Biochemist: The target is a Trp operon repressor homolog from Shewanella, possibly just one domain of it.

Its sequence is: MKANWDSVVEKILIHSNEKELSVLMALLLTEDERAAIAGRMKVFQLLLDSELSQRQIASEYQVSIATITRCSNYLKNMSTEHRERVRQILCHQSL

The starting minibinder is: GPEKEFIEKLKSSNDPFEMVKITSEFAKENGASVELLEEAKEIVRPFIKKEFRELMKGIPDDEEGQALALAALLELAQPVRELAKLIKKVAKNQ

Backbone model:
Amino acid sequence: MKANWDSVVEKILIHSNEKELSVLMALLLTEDERAAIAGRMKVFQLLLDSELSQRQIASEYQVSIATITRCSNYLKNMSTEHRERVRQILCHQSL
Amino acid sequence: GPEKEFIEKLKSSNDPFEMVKITSEFAKENGASVELLEEAKEIVRPFIKKEFRELMKGIPDDEEGQALALAALLELAQPVRELAKLIKKVAKNQ
Repeated sequence: MKANWDSVVEKILIHSNEKELSVLMALLLTEDERAAIAGRMKVFQLLLDSELSQRQIASEYQVSIATITRCSNYLKNMSTEHRERVRQILCHQSL
Repeated sequence: GPEKEFIEKLKSSNDPFEMVKITSEFAKENGASVELLEEAKEIVRPFIKKEFRELMKGIPDDEEGQALALAALLELAQPVRELAKLIKKVAKNQ
């Protein structure tokens, strides 16, 4: 069953400061789930926009090789156009 | 007037991150009420929803896809957070 992201989108856009967003994330996710998500987010960013090898990512960011491999395969299965759009979103400079 | 031109410029932008820059520059150069900045924030929100839906077309619903979706959404929502900060700043100075 496909996850319904519309309600998640609305809640994140309503809670527009760090404190409110932190409370929301703590209500929706356990500590272990937040850590896993943060790890995968970082892996996607590094795979898309860095010179680090997968082994270097695992060592420097303490993420398992298995997680990095799954994320890498995920990106390889995207079209080039889609991957570039993801890179633009995930790796843009902060405002 | 200059506020109407600002709103039209904002609506014609295709990039929510550019919308924040446009809003910040306008507020710096012309001043902006809390009400105008709230309007700008409401213009940005549906655009982010549209961008997120387009980005997630074809993304599988598995653990990696869900992490990617959340990562993308948190980054796409940054313009709303920045506008909220600007609104707070303006409200404190009134």

Where do they meet?

Structural biologist: On a mostly helical surface, where the target's Trp5, Leu13, Tyr74 and Ile89 offer hydrophobic packing and its Arg40, Arg70 and Arg85 carry positive charge. The binder faces it mainly with helices 3 and 4 and their connecting loop. All structures and binding outcomes here are computed, not measured.

Biochemist: What is the net effect on binding of the binder mutation Ala84→Glu?

Structural biologist: A predicted net loss, so the start remains the running best. This helix 4 alanine grazes target Ser16, and glutamate only brushes target Ile14, Ser16 and Asn17, apparently adding charge without a partner.

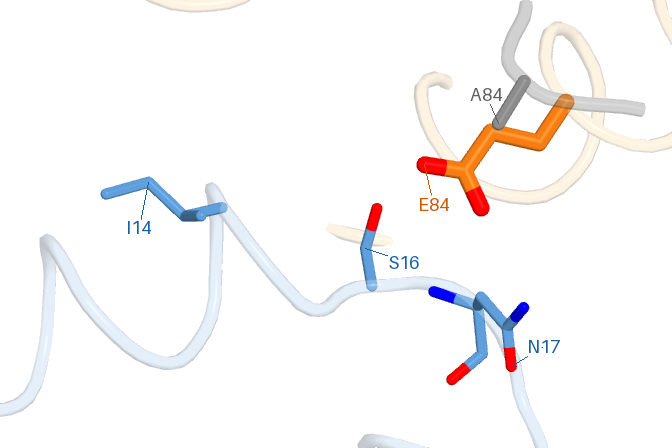
Ala84→Glu, with the old side chain gray, the new one orange, and target Ile14, Ser16 and Asn17 blue. In every panel, a dashed line is a polar contact in that particular model; the text counts only contacts that most of the models share.

Biochemist: Tell me what Glu54→Phe does to affinity.

Structural biologist: It raises predicted affinity, and this variant becomes the running best. The helix 3 glutamate has no lasting contact, whereas phenylalanine rests against target Glu81, His82 and Arg85. The ring probably helps by covering their side chains, and binder Asp15 also gains a salt bridge to target Arg85.

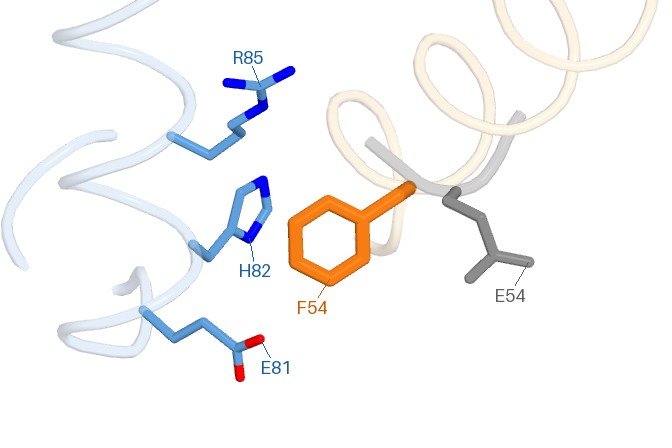
Glu54→Phe with target Glu81, His82 and Arg85.

Biochemist: Is Leu76→Met an upgrade over the running best?

Structural biologist: No, it's a large predicted downgrade. Either helix 4 residue lies against target Ile89, so the direct contact doesn't explain it. Flexible methionine may seat the binder differently, since binder Asp15 loses its salt bridge.

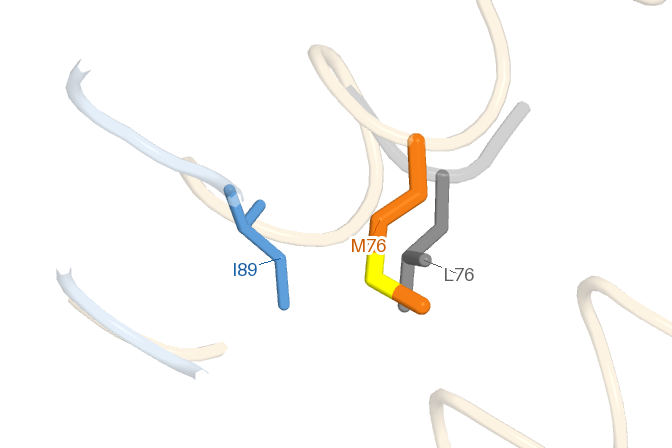
Leu76→Met with target Ile89.

Biochemist: Is the binder worse after Arg81→Val?

Structural biologist: Yes, it's expected to bind worse. Arginine reaches from helix 4 to target Ser16 and Asn17, while valine merely skims target Ser16 and Leu21. Its shorter reach is a plausible cause.

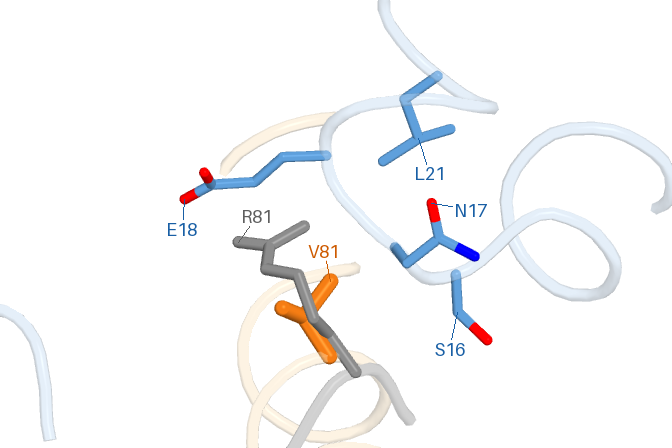
Arg81→Val with target Ser16, Asn17, Glu18 and Leu21.

Biochemist: I need something at least as good as the running best. Does Phe54→Ser/Glu75→Ser/Arg81→Met clear that bar?

Structural biologist: No, its predicted binding falls short. Binder Ser54 trades the ring's packing for a hydrogen bond to target Arg85. On helix 4, Ser75 still meets target Ile89, and Met81 keeps arginine's partners while adding target Leu21. Losing the ring may matter, but the effects aren't separable.

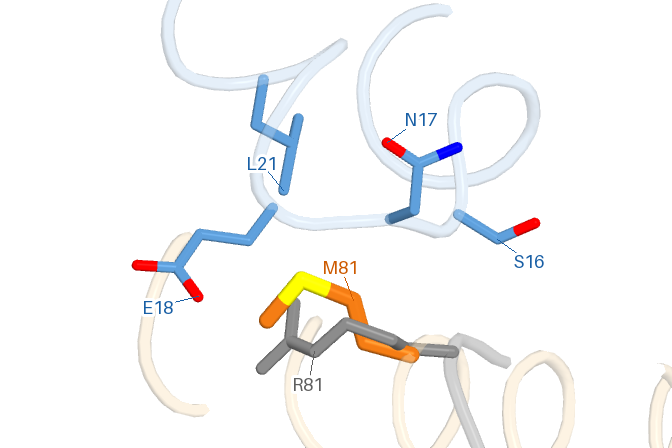
Arg81→Met with target Ser16, Asn17, Glu18 and Leu21.

Biochemist: Rate Asp15→Leu/Phe52→Tyr/Glu64→Lys: helps, hurts, or neutral?

Structural biologist: It hurts predicted binding badly, leaving no reliable bound structure. Beforehand, binder loop residue Asp15 pairs with target Arg85, helix 3's Phe52 covers target Trp5 and Val9, and helix 4's Glu64 pairs with target Arg40 and Arg70. Removing both acids probably spoils the charge match.

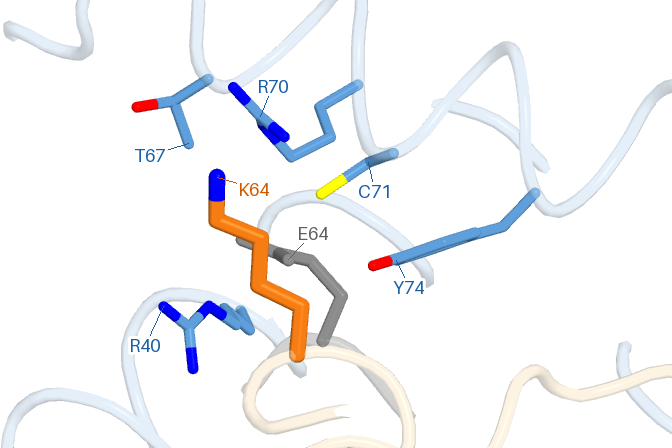
Glu64→Lys with target Arg40, Thr67, Arg70, Cys71 and Tyr74.

Biochemist: What is the net effect of Phe52→Tyr/Ala69→Met/Arg81→Asp?

Structural biologist: A large predicted loss, with no trustworthy placement of the binder. Its Phe52 and helix 4's Ala69 both sit against target Trp5, so enlarging them might cause crowding, while aspartate lacks arginine's reach toward target Ser16 and Asn17.

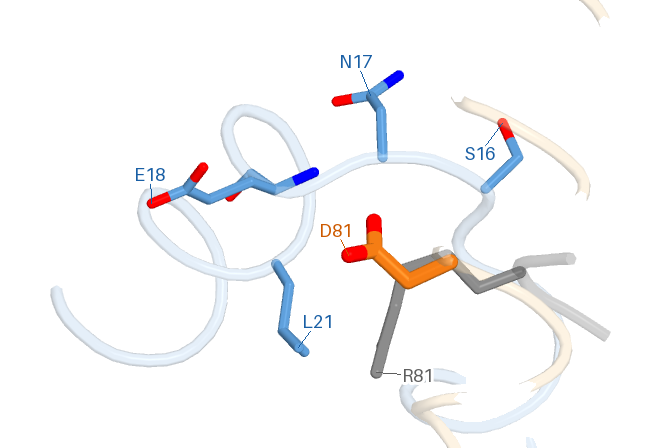
Arg81→Asp with target Ser16, Asn17, Glu18 and Leu21.

Biochemist: What does Glu75→Phe do to affinity?

Structural biologist: It lowers predicted affinity sharply. The glutamate leans on target Ile89, but with phenylalanine the complex can't be modelled confidently. Even beside a hydrophobic partner, a rigid ring may not fit.

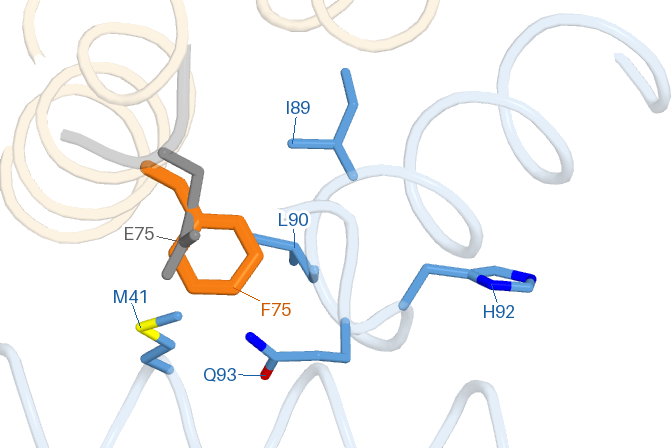
Glu75→Phe with target Met41, Ile89, Leu90, His92 and Gln93.

Biochemist: Is Lys21→Arg/Arg45→Lys/Ala72→Leu an upgrade?

Structural biologist: Yes, a predicted upgrade, and all three mutations carry forward. On helix 4, Ala72 hardly reaches target Ile89 and Leu90, whereas leucine nestles against both and target Val86. Helix 3's Lys45 firms up a marginal contact with target Leu13, and position 21 on helix 2 stays disengaged. Filling hydrophobic space is a likely explanation, though no mutation is isolated.

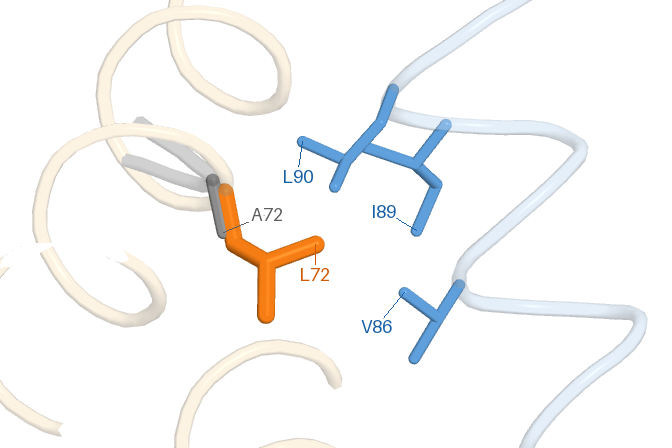
Ala72→Leu with target Val86, Ile89 and Leu90.

Biochemist: Does Pro60→Glu leave a worse binder than the running best?

Structural biologist: No, it's predicted to bind better, and it is kept. This loop proline rests on target Tyr74, while glutamate hydrogen-bonds to that tyrosine through its backbone. The benefit may therefore come from freeing the loop more than from adding charge.

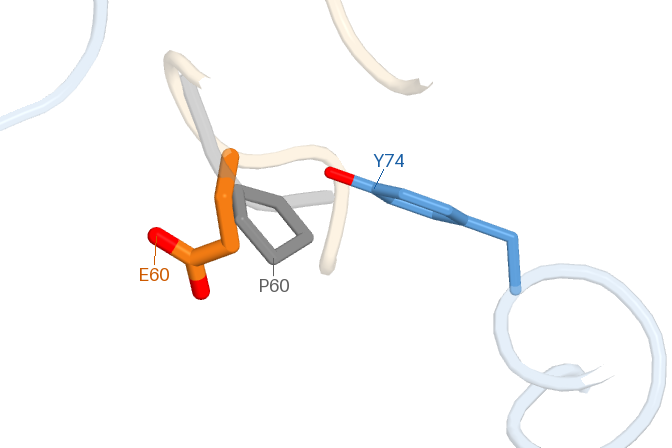
Pro60→Glu with target Tyr74.

Biochemist: Does Gly65→Trp at least match the running best?

Structural biologist: No, its modelled binding falls far short. Glycine, early in helix 4, makes a backbone hydrogen bond to target Tyr74. Tryptophan instead presses against target Trp5 and Tyr74, and binder Glu60 and Asp62 lose their hydrogen bonds to that tyrosine. Its bulk seems to displace the loop.

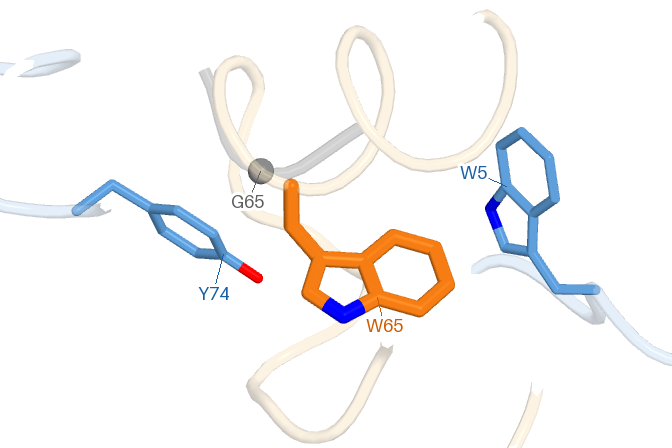
Gly65→Trp with target Trp5 and Tyr74.

Biochemist: Does Asp62→Thr/Gln78→Met/Ala84→Gln help, hurt, or do neither?

Structural biologist: It hurts predicted binding. In the binder's loop, threonine loses aspartate's hydrogen bond to target Tyr74. On helix 4, Met78 gives up target Ser94 and Leu95 for a glancing touch on target Gln93, and Gln84 finds no stable partner. Any of these could contribute.

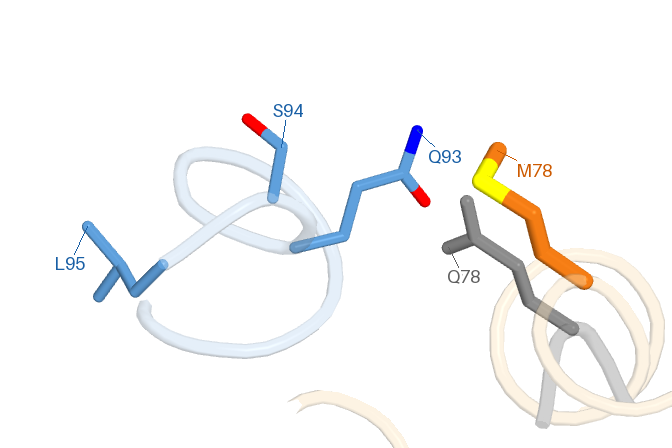
Gln78→Met with target Gln93, Ser94 and Leu95.

Biochemist: What is the net effect of Glu64→Arg?

Structural biologist: A large loss in computed binding. Glutamate forms salt bridges with target Arg40 and Arg70. Arginine forfeits both, although it hydrogen-bonds to target Arg70's backbone and still contacts target Tyr74. Putting positive charge beside two arginines is the likely problem.

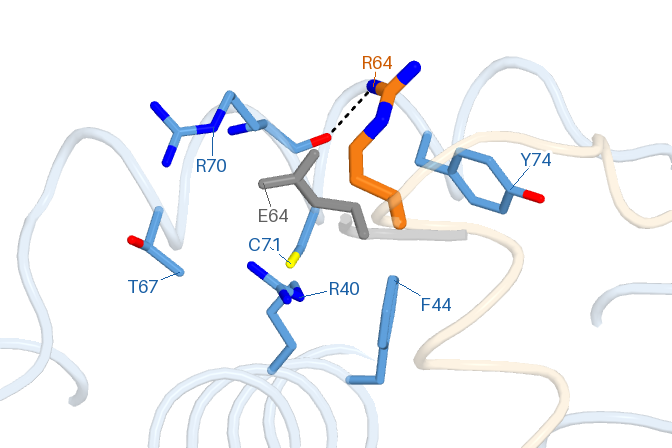
Glu64→Arg with target Arg40, Phe44, Thr67, Arg70, Cys71 and Tyr74.

Biochemist: Tell me what Arg53→Ile/Met56→Tyr/Leu72→Tyr does to affinity.

Structural biologist: It lowers predicted affinity greatly. On helix 3, Ile53 loses a faint contact with target Asp6, while Tyr56 keeps methionine's packing against target Trp5 and adds hydrogen bonds to target Lys2, Ala3 and Trp5. Binder Tyr72 loses target Leu90. Perhaps it suits that hydrophobic patch poorly, but the contacts don't settle the cause.

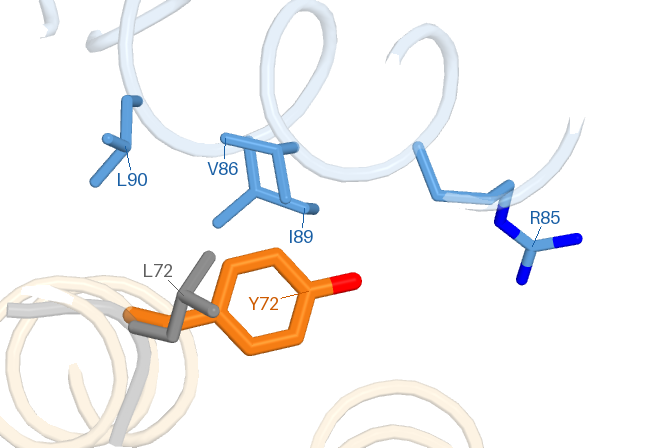
Leu72→Tyr with target Arg85, Val86, Ile89 and Leu90.

Biochemist: Is Leu72→Pro/Leu73→Phe/Glu75→Asp an upgrade?

Structural biologist: No, it's a steep predicted downgrade with no dependable bound arrangement. In the running best, Leu73 fits against target Trp5, Val8, Val9 and Ile12, while binder Leu72 and Glu75 share target Ile89. Proline could disrupt helix 4, which carries all three, though the other mutations may also harm packing.

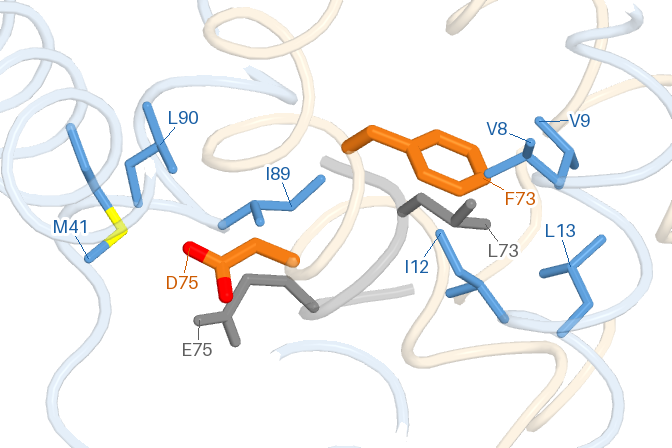
Leu73→Phe/Glu75→Asp with target Val8, Val9, Ile12, Leu13, Met41, Ile89 and Leu90.

Biochemist: Is the binder worse after Pro79→Tyr?

Structural biologist: Yes, it's predicted to bind worse. Tyrosine turns this helix 4 proline's light touch on target Leu95 into fuller packing, but binder Leu70 loses target Met41. Removing proline might reshape the helix; the local contact alone doesn't explain the loss.

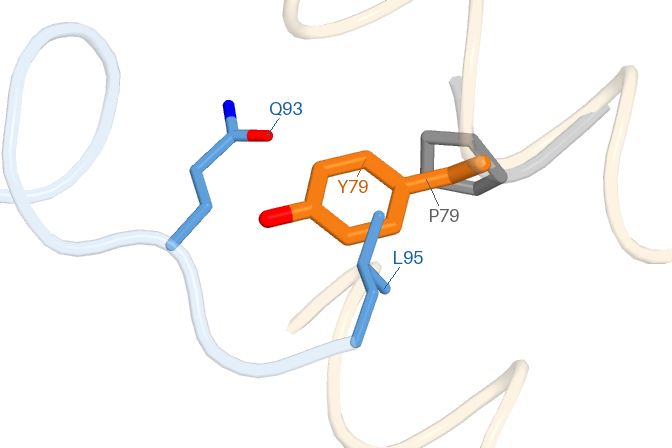
Pro79→Tyr with target Gln93 and Leu95.

Biochemist: Does Ile48→Lys/Phe52→Ile/Glu63→Gln clear the bar set by the running best?

Structural biologist: No, its expected binding falls short. On helix 3, Ile48 covers target Leu13 and Phe52 covers target Trp5 and Val9, and neither replacement holds a contact. Helix 4's Gln63 swaps a salt bridge with target Arg40 for a hydrogen bond. Both packing and charge attraction probably suffer.

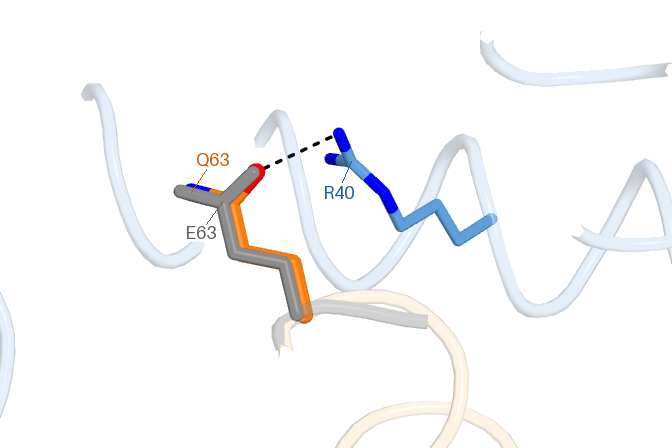
Glu63→Gln with target Arg40.

Biochemist: Which design is best overall?

Structural biologist: The one carrying Lys21→Arg/Arg45→Lys/Glu54→Phe/Pro60→Glu/Ala72→Leu. It is predicted to bind far better than the start, with a confidently modelled interface.

Its sequence is: GPEKEFIEKLKSSNDPFEMVRITSEFAKENGASVELLEEAKEIVKPFIKKEFRFLMKGIEDDEEGQALALALLLELAQPVRELAKLIKKVAKNQ

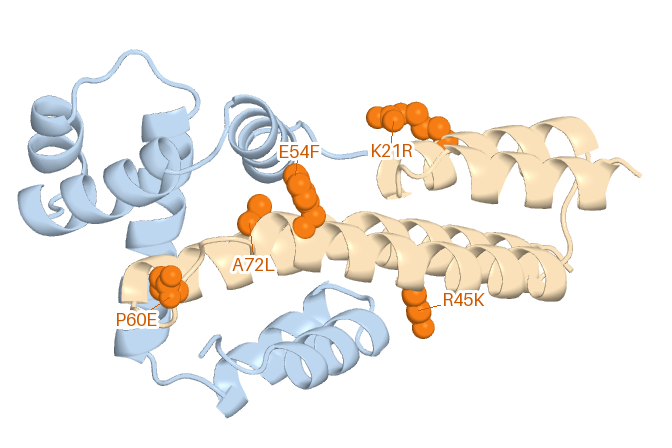
The final complex, with the target pale blue, the binder pale orange, and side chains that differ from the start as orange spheres.

Biochemist: What does this target want from a binder?

Structural biologist: The predictions favor well-fitted hydrophobic side chains: an aromatic ring at binder position 54 against target His82, and leucine at 76 against target Ile89. Binder Ile48, Phe52, Leu72 and Leu73 extend that packing, though their support comes from combined mutations.

They also favor acids facing the target's arginines, most clearly binder Glu64, with less direct evidence for Asp15 and Glu63. Around target Tyr74, they prefer the binder's hydrogen-bonding Glu60, Asp62 and tiny Gly65. Further along helix 4, they favor keeping Pro79, long Arg81 and small Ala84.

They argue against positive charge at binder position 64, bulky rings at 65 or 75, and methionine at 76. New contacts don't guarantee better predicted binding, especially when existing ones are lost.